Scientist: The target is L-ornithine N(alpha)-acyltransferase, and the binder is a nanobody, each numbered sequentially from its first residue.
Target: MHTSGQRVVLAKAESKKAELFVRVAQRSEEVIMAQQLRYRIFTEEFGANLHSPVPGLDCDSFDPFCDHLLVKDNISGQVVATTRLLADDKARLAGSFYSESEFDLSAIYQLPGRKLEIGRTCVHPAFRNGATLALLWSGIAKYVIDNEFDYLLGCGSISVIEGTAEAWSITRQLQERCLTAENARVIPKRTLPQPVGPAPSKAAVPPLIRAYMRLGAQIGGDPCWDPDFQCADLFILLHIDALAARYAKHFMKEPQA
Starting nanobody: QVQLQESGGGSVQAGGSLTLSCAASGYNYEILLSGWFRQAPGKENEGVAAINLLYDYITYADSVKGRFTISRDNAKDTVYLRMNSLKPEDTAIYYCASIVYLRRNNEISLYWGQGTQVTVSS
Nothing here has been tested at the bench; the structures and the outcomes alike are model-based predictions. The first mutant has three replacements: methionine in place of Tyr55 in CDR2, and tryptophan in place of both Ile108 and Ser109 in CDR3. In the parent, Tyr55 packs against the target's Ile145, Ala244 and Tyr247. Ile108 pairs backbone to backbone with Val22 and also lies against Ser138 and Lys142, while Ser109 only grazes Leu20, Phe21 and Leu135. How does it fare?

Colleague: It ranks far worse, so the parent stays. Met55 loses Tyr247. Trp108 keeps the backbone hydrogen bond but trades Ser138 for Arg23 and Gly139, and Trp109 spreads over Lys17, Ala18, Leu20, Phe21 and Asn74. More contact does not mean a better prediction here. Two bulky rings side by side may crowd this edge, though the trio can't be separated.

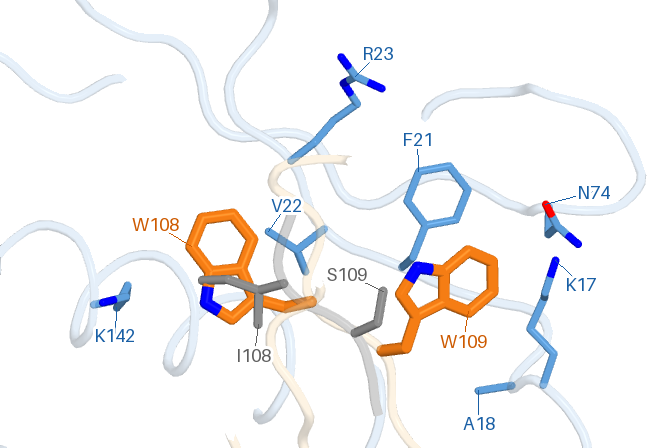
Tryptophan in place of Ile108 and Ser109, near target residues Phe21, Val22, Arg23 and Lys142; old side chains gray, new ones orange, target residues blue. Only one of the repeated predictions is pictured each time, with dashes for its possible hydrogen bonds; the text counts only contacts that most of the models share.

Scientist: Next, arginine in place of Gly35, at the end of CDR1. The glycine just brushes the target's Phe251.

Colleague: This replacement is predicted to be harmful, and the parent is kept. Arg35 makes only light contact with Phe251 and Glu254. Meanwhile the binder's Phe37 no longer packs on Phe251, and Asn52 loses its hydrogen bond to the backbone of Ala244. A long charged side chain probably disturbs its neighbours where glycine leaves room.

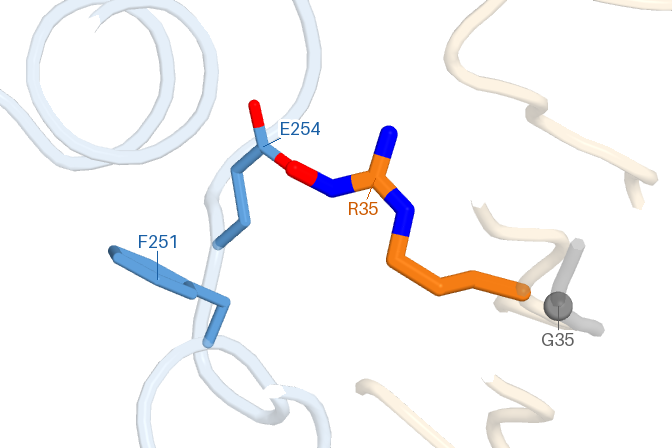
Arginine in place of Gly35, with target residues Phe251 and Glu254.

Scientist: Another triple mutant: glutamate in place of Leu33 in CDR1, proline in place of Leu54 in CDR2, and arginine in place of Ile99 in CDR3. Leu33 sits on Tyr247, Ala248 and Phe251; Leu54 on Ala141 and Ile145; Ile99 on Ala134, Ser138 and Phe251.

Colleague: It ranks worse than the parent, which remains the reference. The whole pose shifts. Glu33 holds on to Phe251 alone, Pro54 moves to Ser138, and Arg99 reaches Phe251 and Ala257. Two charges placed among mostly apolar neighbours are a likely cost, but no single replacement can be blamed.

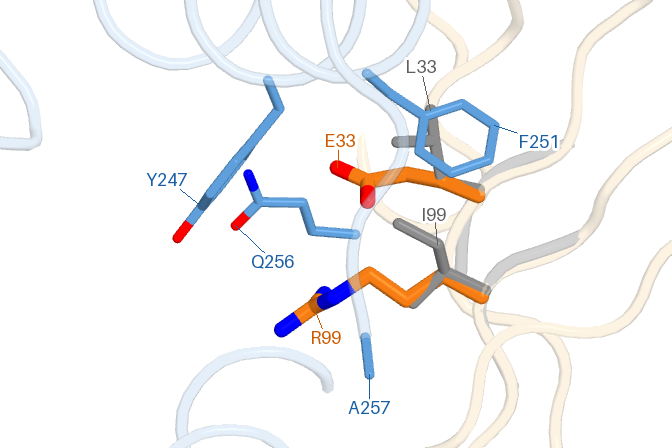
Glutamate in place of Leu33 and arginine in place of Ile99, the old binder laid onto the new pose, with target residues Tyr247, Phe251, Gln256 and Ala257.

Scientist: What about aspartate in place of Asn106 in CDR3? The asparagine lightly touches Val22, Arg23 and Gln26.

Colleague: That one is predicted to be deleterious; the parent holds. Asp106 keeps only a light touch on Arg23, the pose shifts, and Asn52 comes away from Tyr247. A negative charge beside an arginine ought to be welcome, so the contacts don't really explain this result.

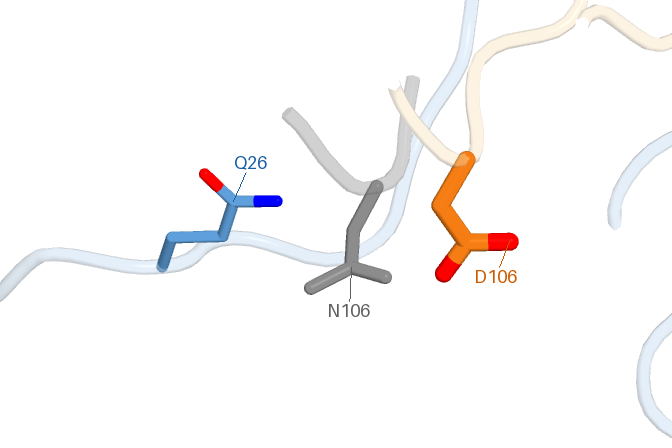
Aspartate in place of Asn106, with target residue Gln26.

Scientist: Now a single replacement at position 55 in CDR2: leucine in place of Tyr55, which packs on Ile145, Ala244 and Tyr247.

Colleague: Predicted to be neutral, so the parent is unchanged. Leu55 rests on the same three residues. The likely reading is that this mostly apolar patch accepts a greasy side chain, with the loss of the ring and the loss of the hydroxyl roughly cancelling out.

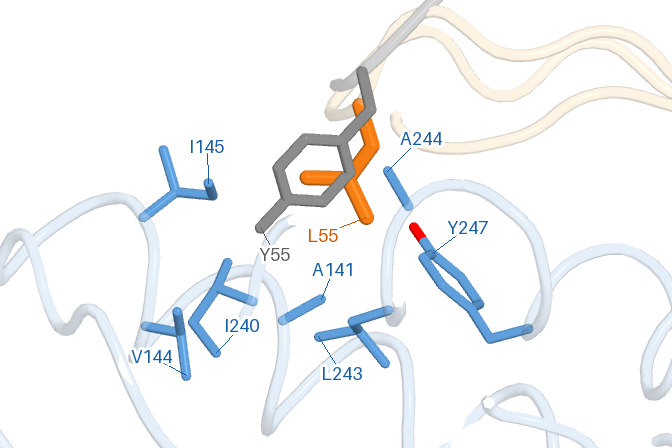
Leucine in place of Tyr55, with target residues Ile145, Ala244 and Tyr247.

Scientist: And valine in place of Leu54, the CDR2 neighbour that packs on Ala141 and Ile145?

Colleague: The ranking hardly moves, and the parent is retained. Val54 is shorter and just grazes Ile145. Asn52 also loses Tyr247, and Ile99 loses Ser138. The replacement is still apolar, which may be why trimming it is predicted to be harmless.

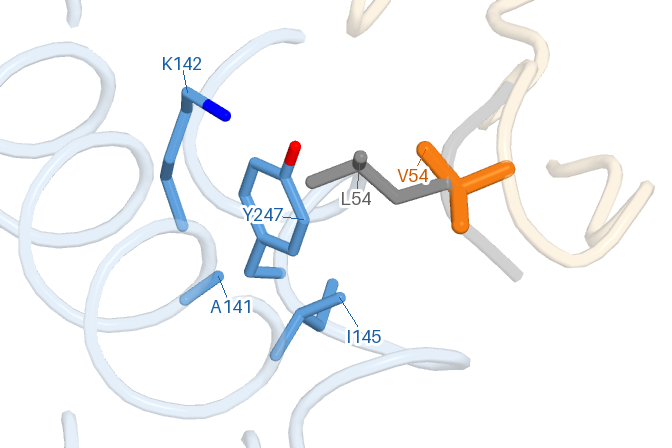
Valine in place of Leu54, with target residues Ala141, Lys142, Ile145 and Tyr247.

Scientist: Consider methionine in place of Asn52, also in CDR2. The asparagine side chain hydrogen-bonds to the backbone of Ala244 and packs on Tyr247.

Colleague: The mutant ranks worse, and the parent carries on. Met52 still packs on Tyr247, but its side chain cannot replace the hydrogen bond, which is a plausible part of the cost. Ile99 also loses Ala134 and Ser138.

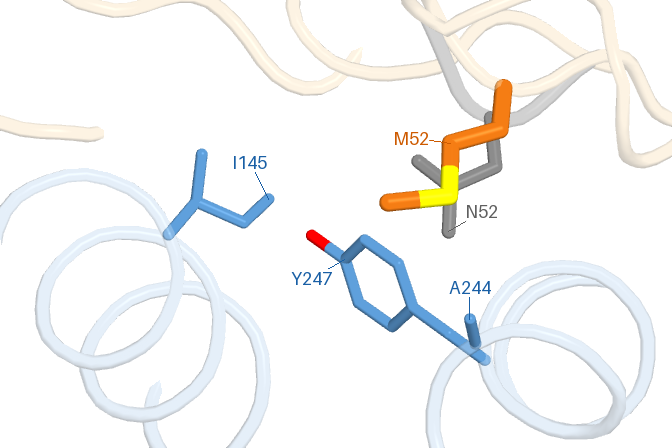
Methionine in place of Asn52, with target residues Ile145, Ala244 and Tyr247.

Scientist: The next mutant combines valine in place of Thr59 in CDR2 with arginine in place of both Ile99 and Leu102 in CDR3. Thr59 packs on Met252, Ile99 on Ala134, Ser138 and Phe251, and Leu102 has no lasting contact with the target.

Colleague: It is predicted to be strongly harmful, and the parent stays in place. The model cannot settle on a believable placement for the binder, so there are no new contacts to interpret. Trading two apolar CDR3 side chains for positive charges is a reasonable suspect, but the three replacements were never separated.

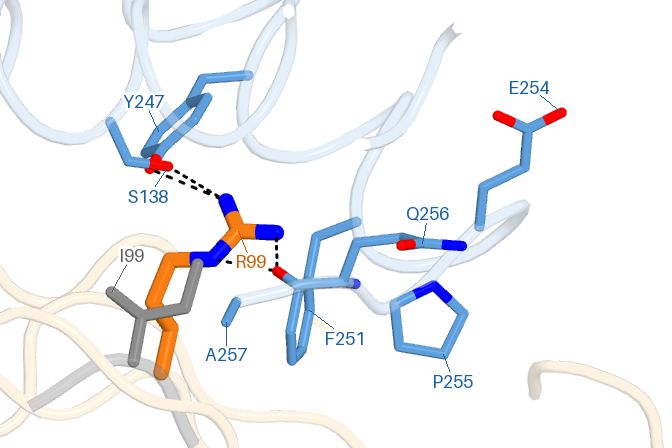
Arginine in place of Ile99, with target residues Ser138, Phe251, Glu254 and Ala257.

Scientist: Phenylalanine in place of Leu32 in CDR1, then. The leucine lightly touches Lys142 and Tyr247.

Colleague: Worse than the parent, which is kept. Phe32 does pack on Lys142, yet Ile99 loses its contact with Ser138. The larger ring may take space from its neighbours, so a local gain doesn't pay off in the prediction.

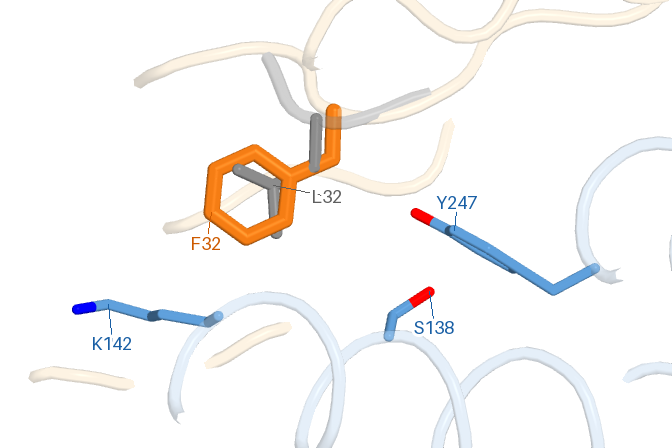
Phenylalanine in place of Leu32, with target residues Ser138, Lys142 and Tyr247.

Scientist: Three at once again: asparagine in place of Leu33 in CDR1, and in CDR3 tryptophan in place of Tyr101 and aspartate in place of Tyr111. Leu33 covers Tyr247, Ala248 and Phe251, while Tyr101 packs on Lys142 and Tyr111 on Lys17.

Colleague: This mutant ranks worse, so nothing is carried forward. The binder adopts a different pose. Asn33 just brushes Ala134, Trp101 keeps Lys142, and Asp111 has no steady contact. Putting a polar side chain where leucine met an apolar surface probably hurts, though the other two replacements share the uncertainty.

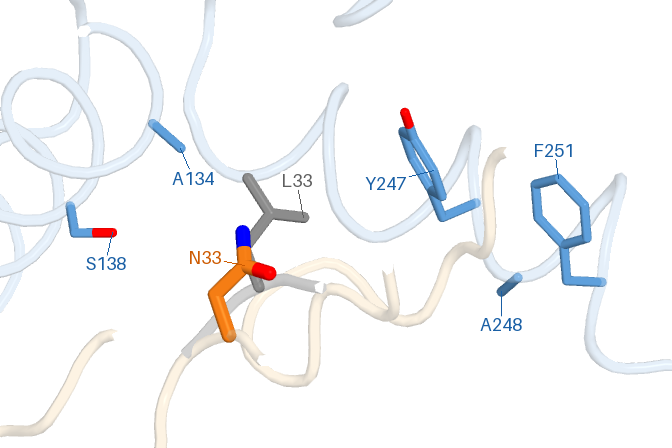
Asparagine in place of Leu33, with target residues Ala134, Tyr247, Ala248 and Phe251.

Scientist: Back to position 55, with phenylalanine in place of Tyr55. The tyrosine still packs on Ile145, Ala244 and Tyr247.

Colleague: This replacement is predicted to be beneficial, and the mutant becomes the new parent. Phe55 packs on Ala141, Ile145, Ile240 and Ala244, and Phe37 gains Gln256. Asn52 loses its hydrogen bond to Ala244, so that bond isn't indispensable. Phenylalanine keeps the aromatic ring without a hydroxyl to bury, which probably suits these apolar neighbours.

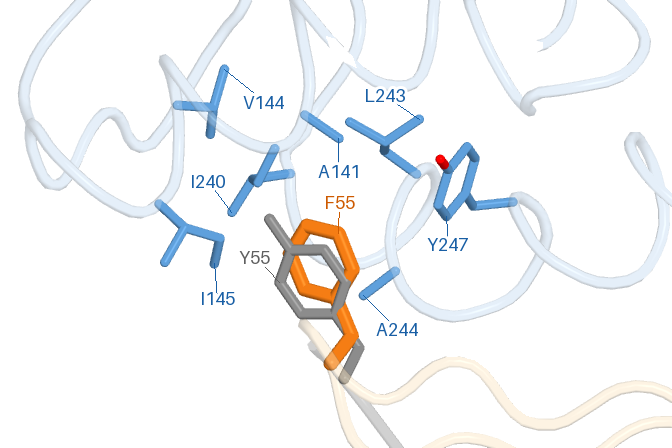
Phenylalanine in place of Tyr55, with target residues Ala141, Ile145, Ile240 and Ala244.

Scientist: With Phe55 in the parent, try proline in place of Ser109 in CDR3. The serine grazes Ala18, Leu20, Phe21 and Leu135.

Colleague: Predicted to be neutral; the Phe55 parent stands. Pro109 packs on Phe21, and elsewhere Glu30 forms a salt bridge with Lys142 and Leu110 reaches Leu135. Against that, Thr59 loses Ala248 and Ile108 loses Ser138. Gains and losses seem to balance.

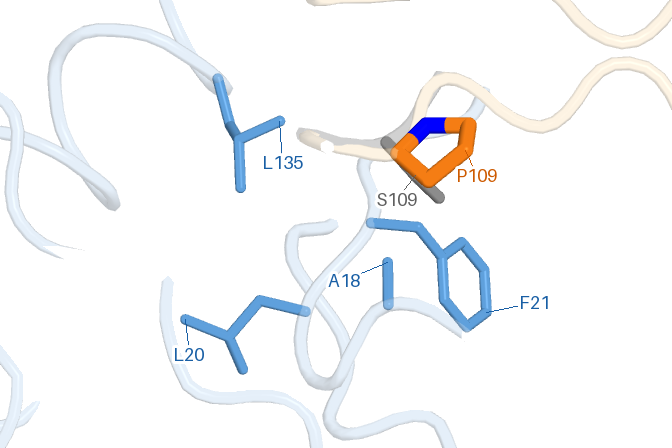
Proline in place of Ser109, with target residues Ala18, Leu20, Phe21 and Leu135.

Scientist: Now tyrosine in place of Leu32, tyrosine in place of Phe55, and leucine in place of Ile108. In this parent Leu32 packs on Lys142; Phe55 on Ala141, Ile145, Ile240 and Ala244; and Ile108 on Val22, Ser138 and Lys142, with its backbone bond to Val22.

Colleague: The triple mutant is predicted to be harmful, leaving the parent as it was. Tyr32 and Leu108 keep their predecessors' contacts, but the pose shifts and Tyr55 barely meets Ile145. Returning the hydroxyl at position 55 may contribute; the grouping prevents a firmer claim.

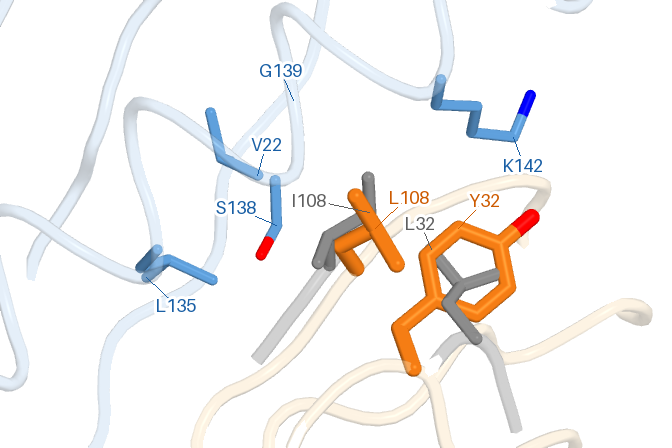
Tyrosine in place of Leu32 and leucine in place of Ile108, with target residues Val22, Ser138, Gly139 and Lys142.

Scientist: Serine in place of Asn52, glycine in place of Ser109, and isoleucine in place of Leu110 come together next. Asn52 packs on Tyr247, Ser109 makes only light contacts, and Leu110 packs on Phe251.

Colleague: The mutant ranks better, and all three replacements join Phe55 in the new parent. Ser52 lightly touches Tyr247 and Ala248, Gly109 still grazes Leu20, Phe21 and Leu135, and Ile110 packs on Ala131 and Leu135. Leu102 also gains Phe21. Ile110's apolar contacts may help, but credit can't be divided among the three.

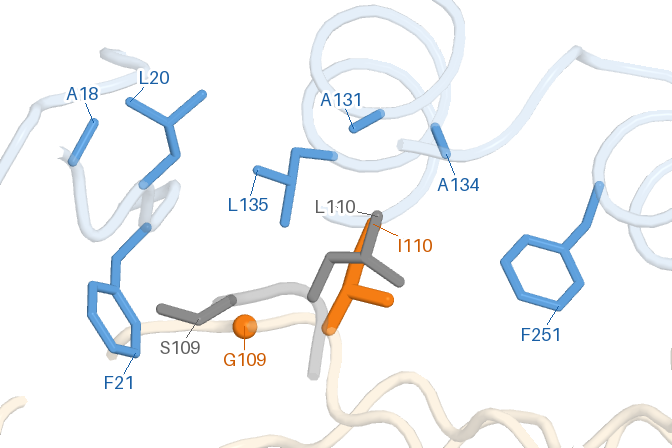
Glycine in place of Ser109 and isoleucine in place of Leu110, with target residues Phe21, Ala131, Leu135 and Phe251.

Scientist: On that parent, arginine in place of Tyr111 in CDR3, where the tyrosine merely touches Phe21?

Colleague: No real change in rank, so the parent remains. Arg111 brushes Glu19 instead, while Ile99 loses Ser138 and Leu102 loses Phe21. Opposite charges could favor the approach to Glu19, but so light a touch probably counts for little.

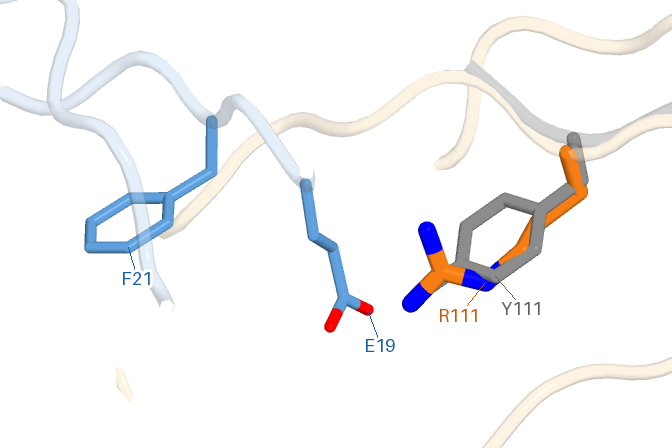
Arginine in place of Tyr111, with target residues Glu19 and Phe21.

Scientist: Phenylalanine in place of Ile108 is a cleaner test of that CDR3 position. The isoleucine packs on Val22, Ser138 and Lys142 and keeps its backbone bond to Val22.

Colleague: It ranks far worse, and the parent is retained. The backbone bond survives, but Phe108 packs on Gly139 instead of Ser138. The ring is bulkier than isoleucine's side chain and probably fits poorly here.

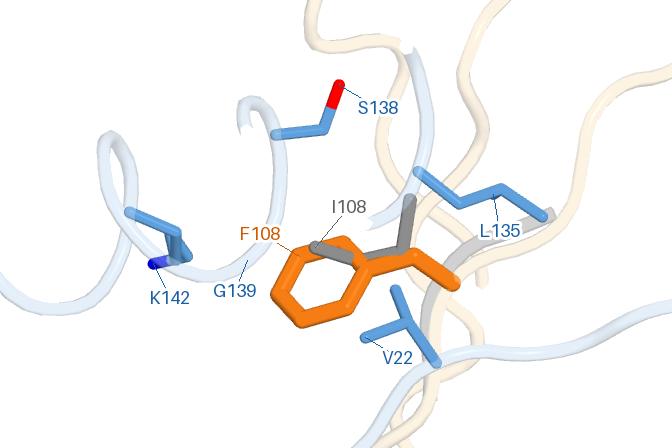
Phenylalanine in place of Ile108, with target residues Val22, Ser138, Gly139 and Lys142.

Scientist: Then lysine in place of Thr59, leucine in place of Ile108, and lysine in place of Tyr111. Thr59 packs on Ala248, Lys249 and Met252; Ile108 is as before; Tyr111 lightly touches Phe21.

Colleague: Predicted to be deleterious, so the parent is unchanged. Lys59 keeps only Lys249, a like charge that may repel it. Leu108 retains every contact of Ile108, and Lys111 grazes Glu19 and Phe21. Which replacement costs most is unresolved.

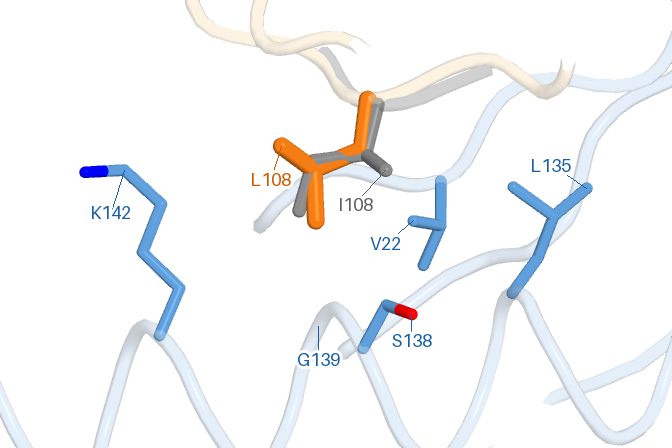
Leucine in place of Ile108, with target residues Val22, Ser138, Gly139 and Lys142.

Scientist: Which design stands at the end?

Colleague: The parent with Phe55, Ser52, Gly109 and Ile110, which is predicted to rank far better than the starting nanobody.
Final nanobody: QVQLQESGGGSVQAGGSLTLSCAASGYNYEILLSGWFRQAPGKENEGVAAISLLFDYITYADSVKGRFTISRDNAKDTVYLRMNSLKPEDTAIYYCASIVYLRRNNEIGIYWGQGTQVTVSS

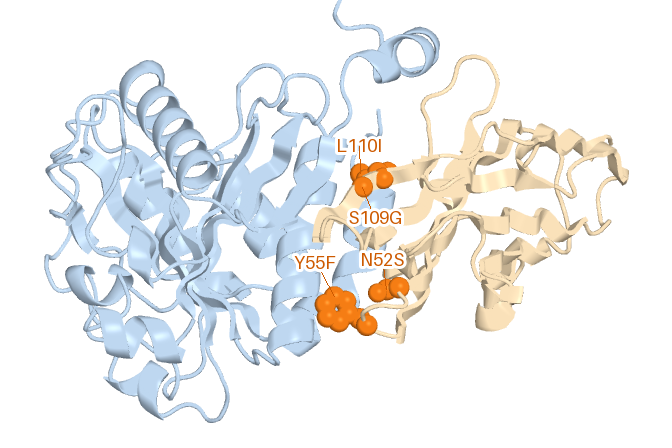
The whole final complex, target pale blue and binder pale orange, with the side chains that differ from the start as orange spheres.

Scientist: So what does this target want from a binder?

Colleague: The predictions favor an apolar core against the target's helices. Position 55 carries much of it: phenylalanine ranks best, while leucine merely matches tyrosine. Leu33, Phe37 and Ile99 cover the area around Phe251. Polar or charged replacements at 33, and arginine at 99, appear only in mutants that rank worse, though always in company. Position 54 should stay apolar, and valine is tolerated.

At 108, isoleucine is favored beside Val22, Ser138 and Lys142. Phenylalanine alone is strongly harmful, and leucine and tryptophan occur only in losing groups. Next to it, 109 seems to want something small: proline is neutral and glycine belongs to a winning trio, as do Ser52 and Ile110. Methionine at 52 is unfavorable.

Keep Gly35, Leu32 and Asn106, since the single replacements tried there rank worse. Glu107, near Arg23 and Asn74, looks well matched by charge and polarity, but it was never varied. Position 111 looks permissive, at least to arginine. Above all, avoid placing charge in the apolar core or large rings at 108, and don't assume that added contacts mean stronger predicted binding.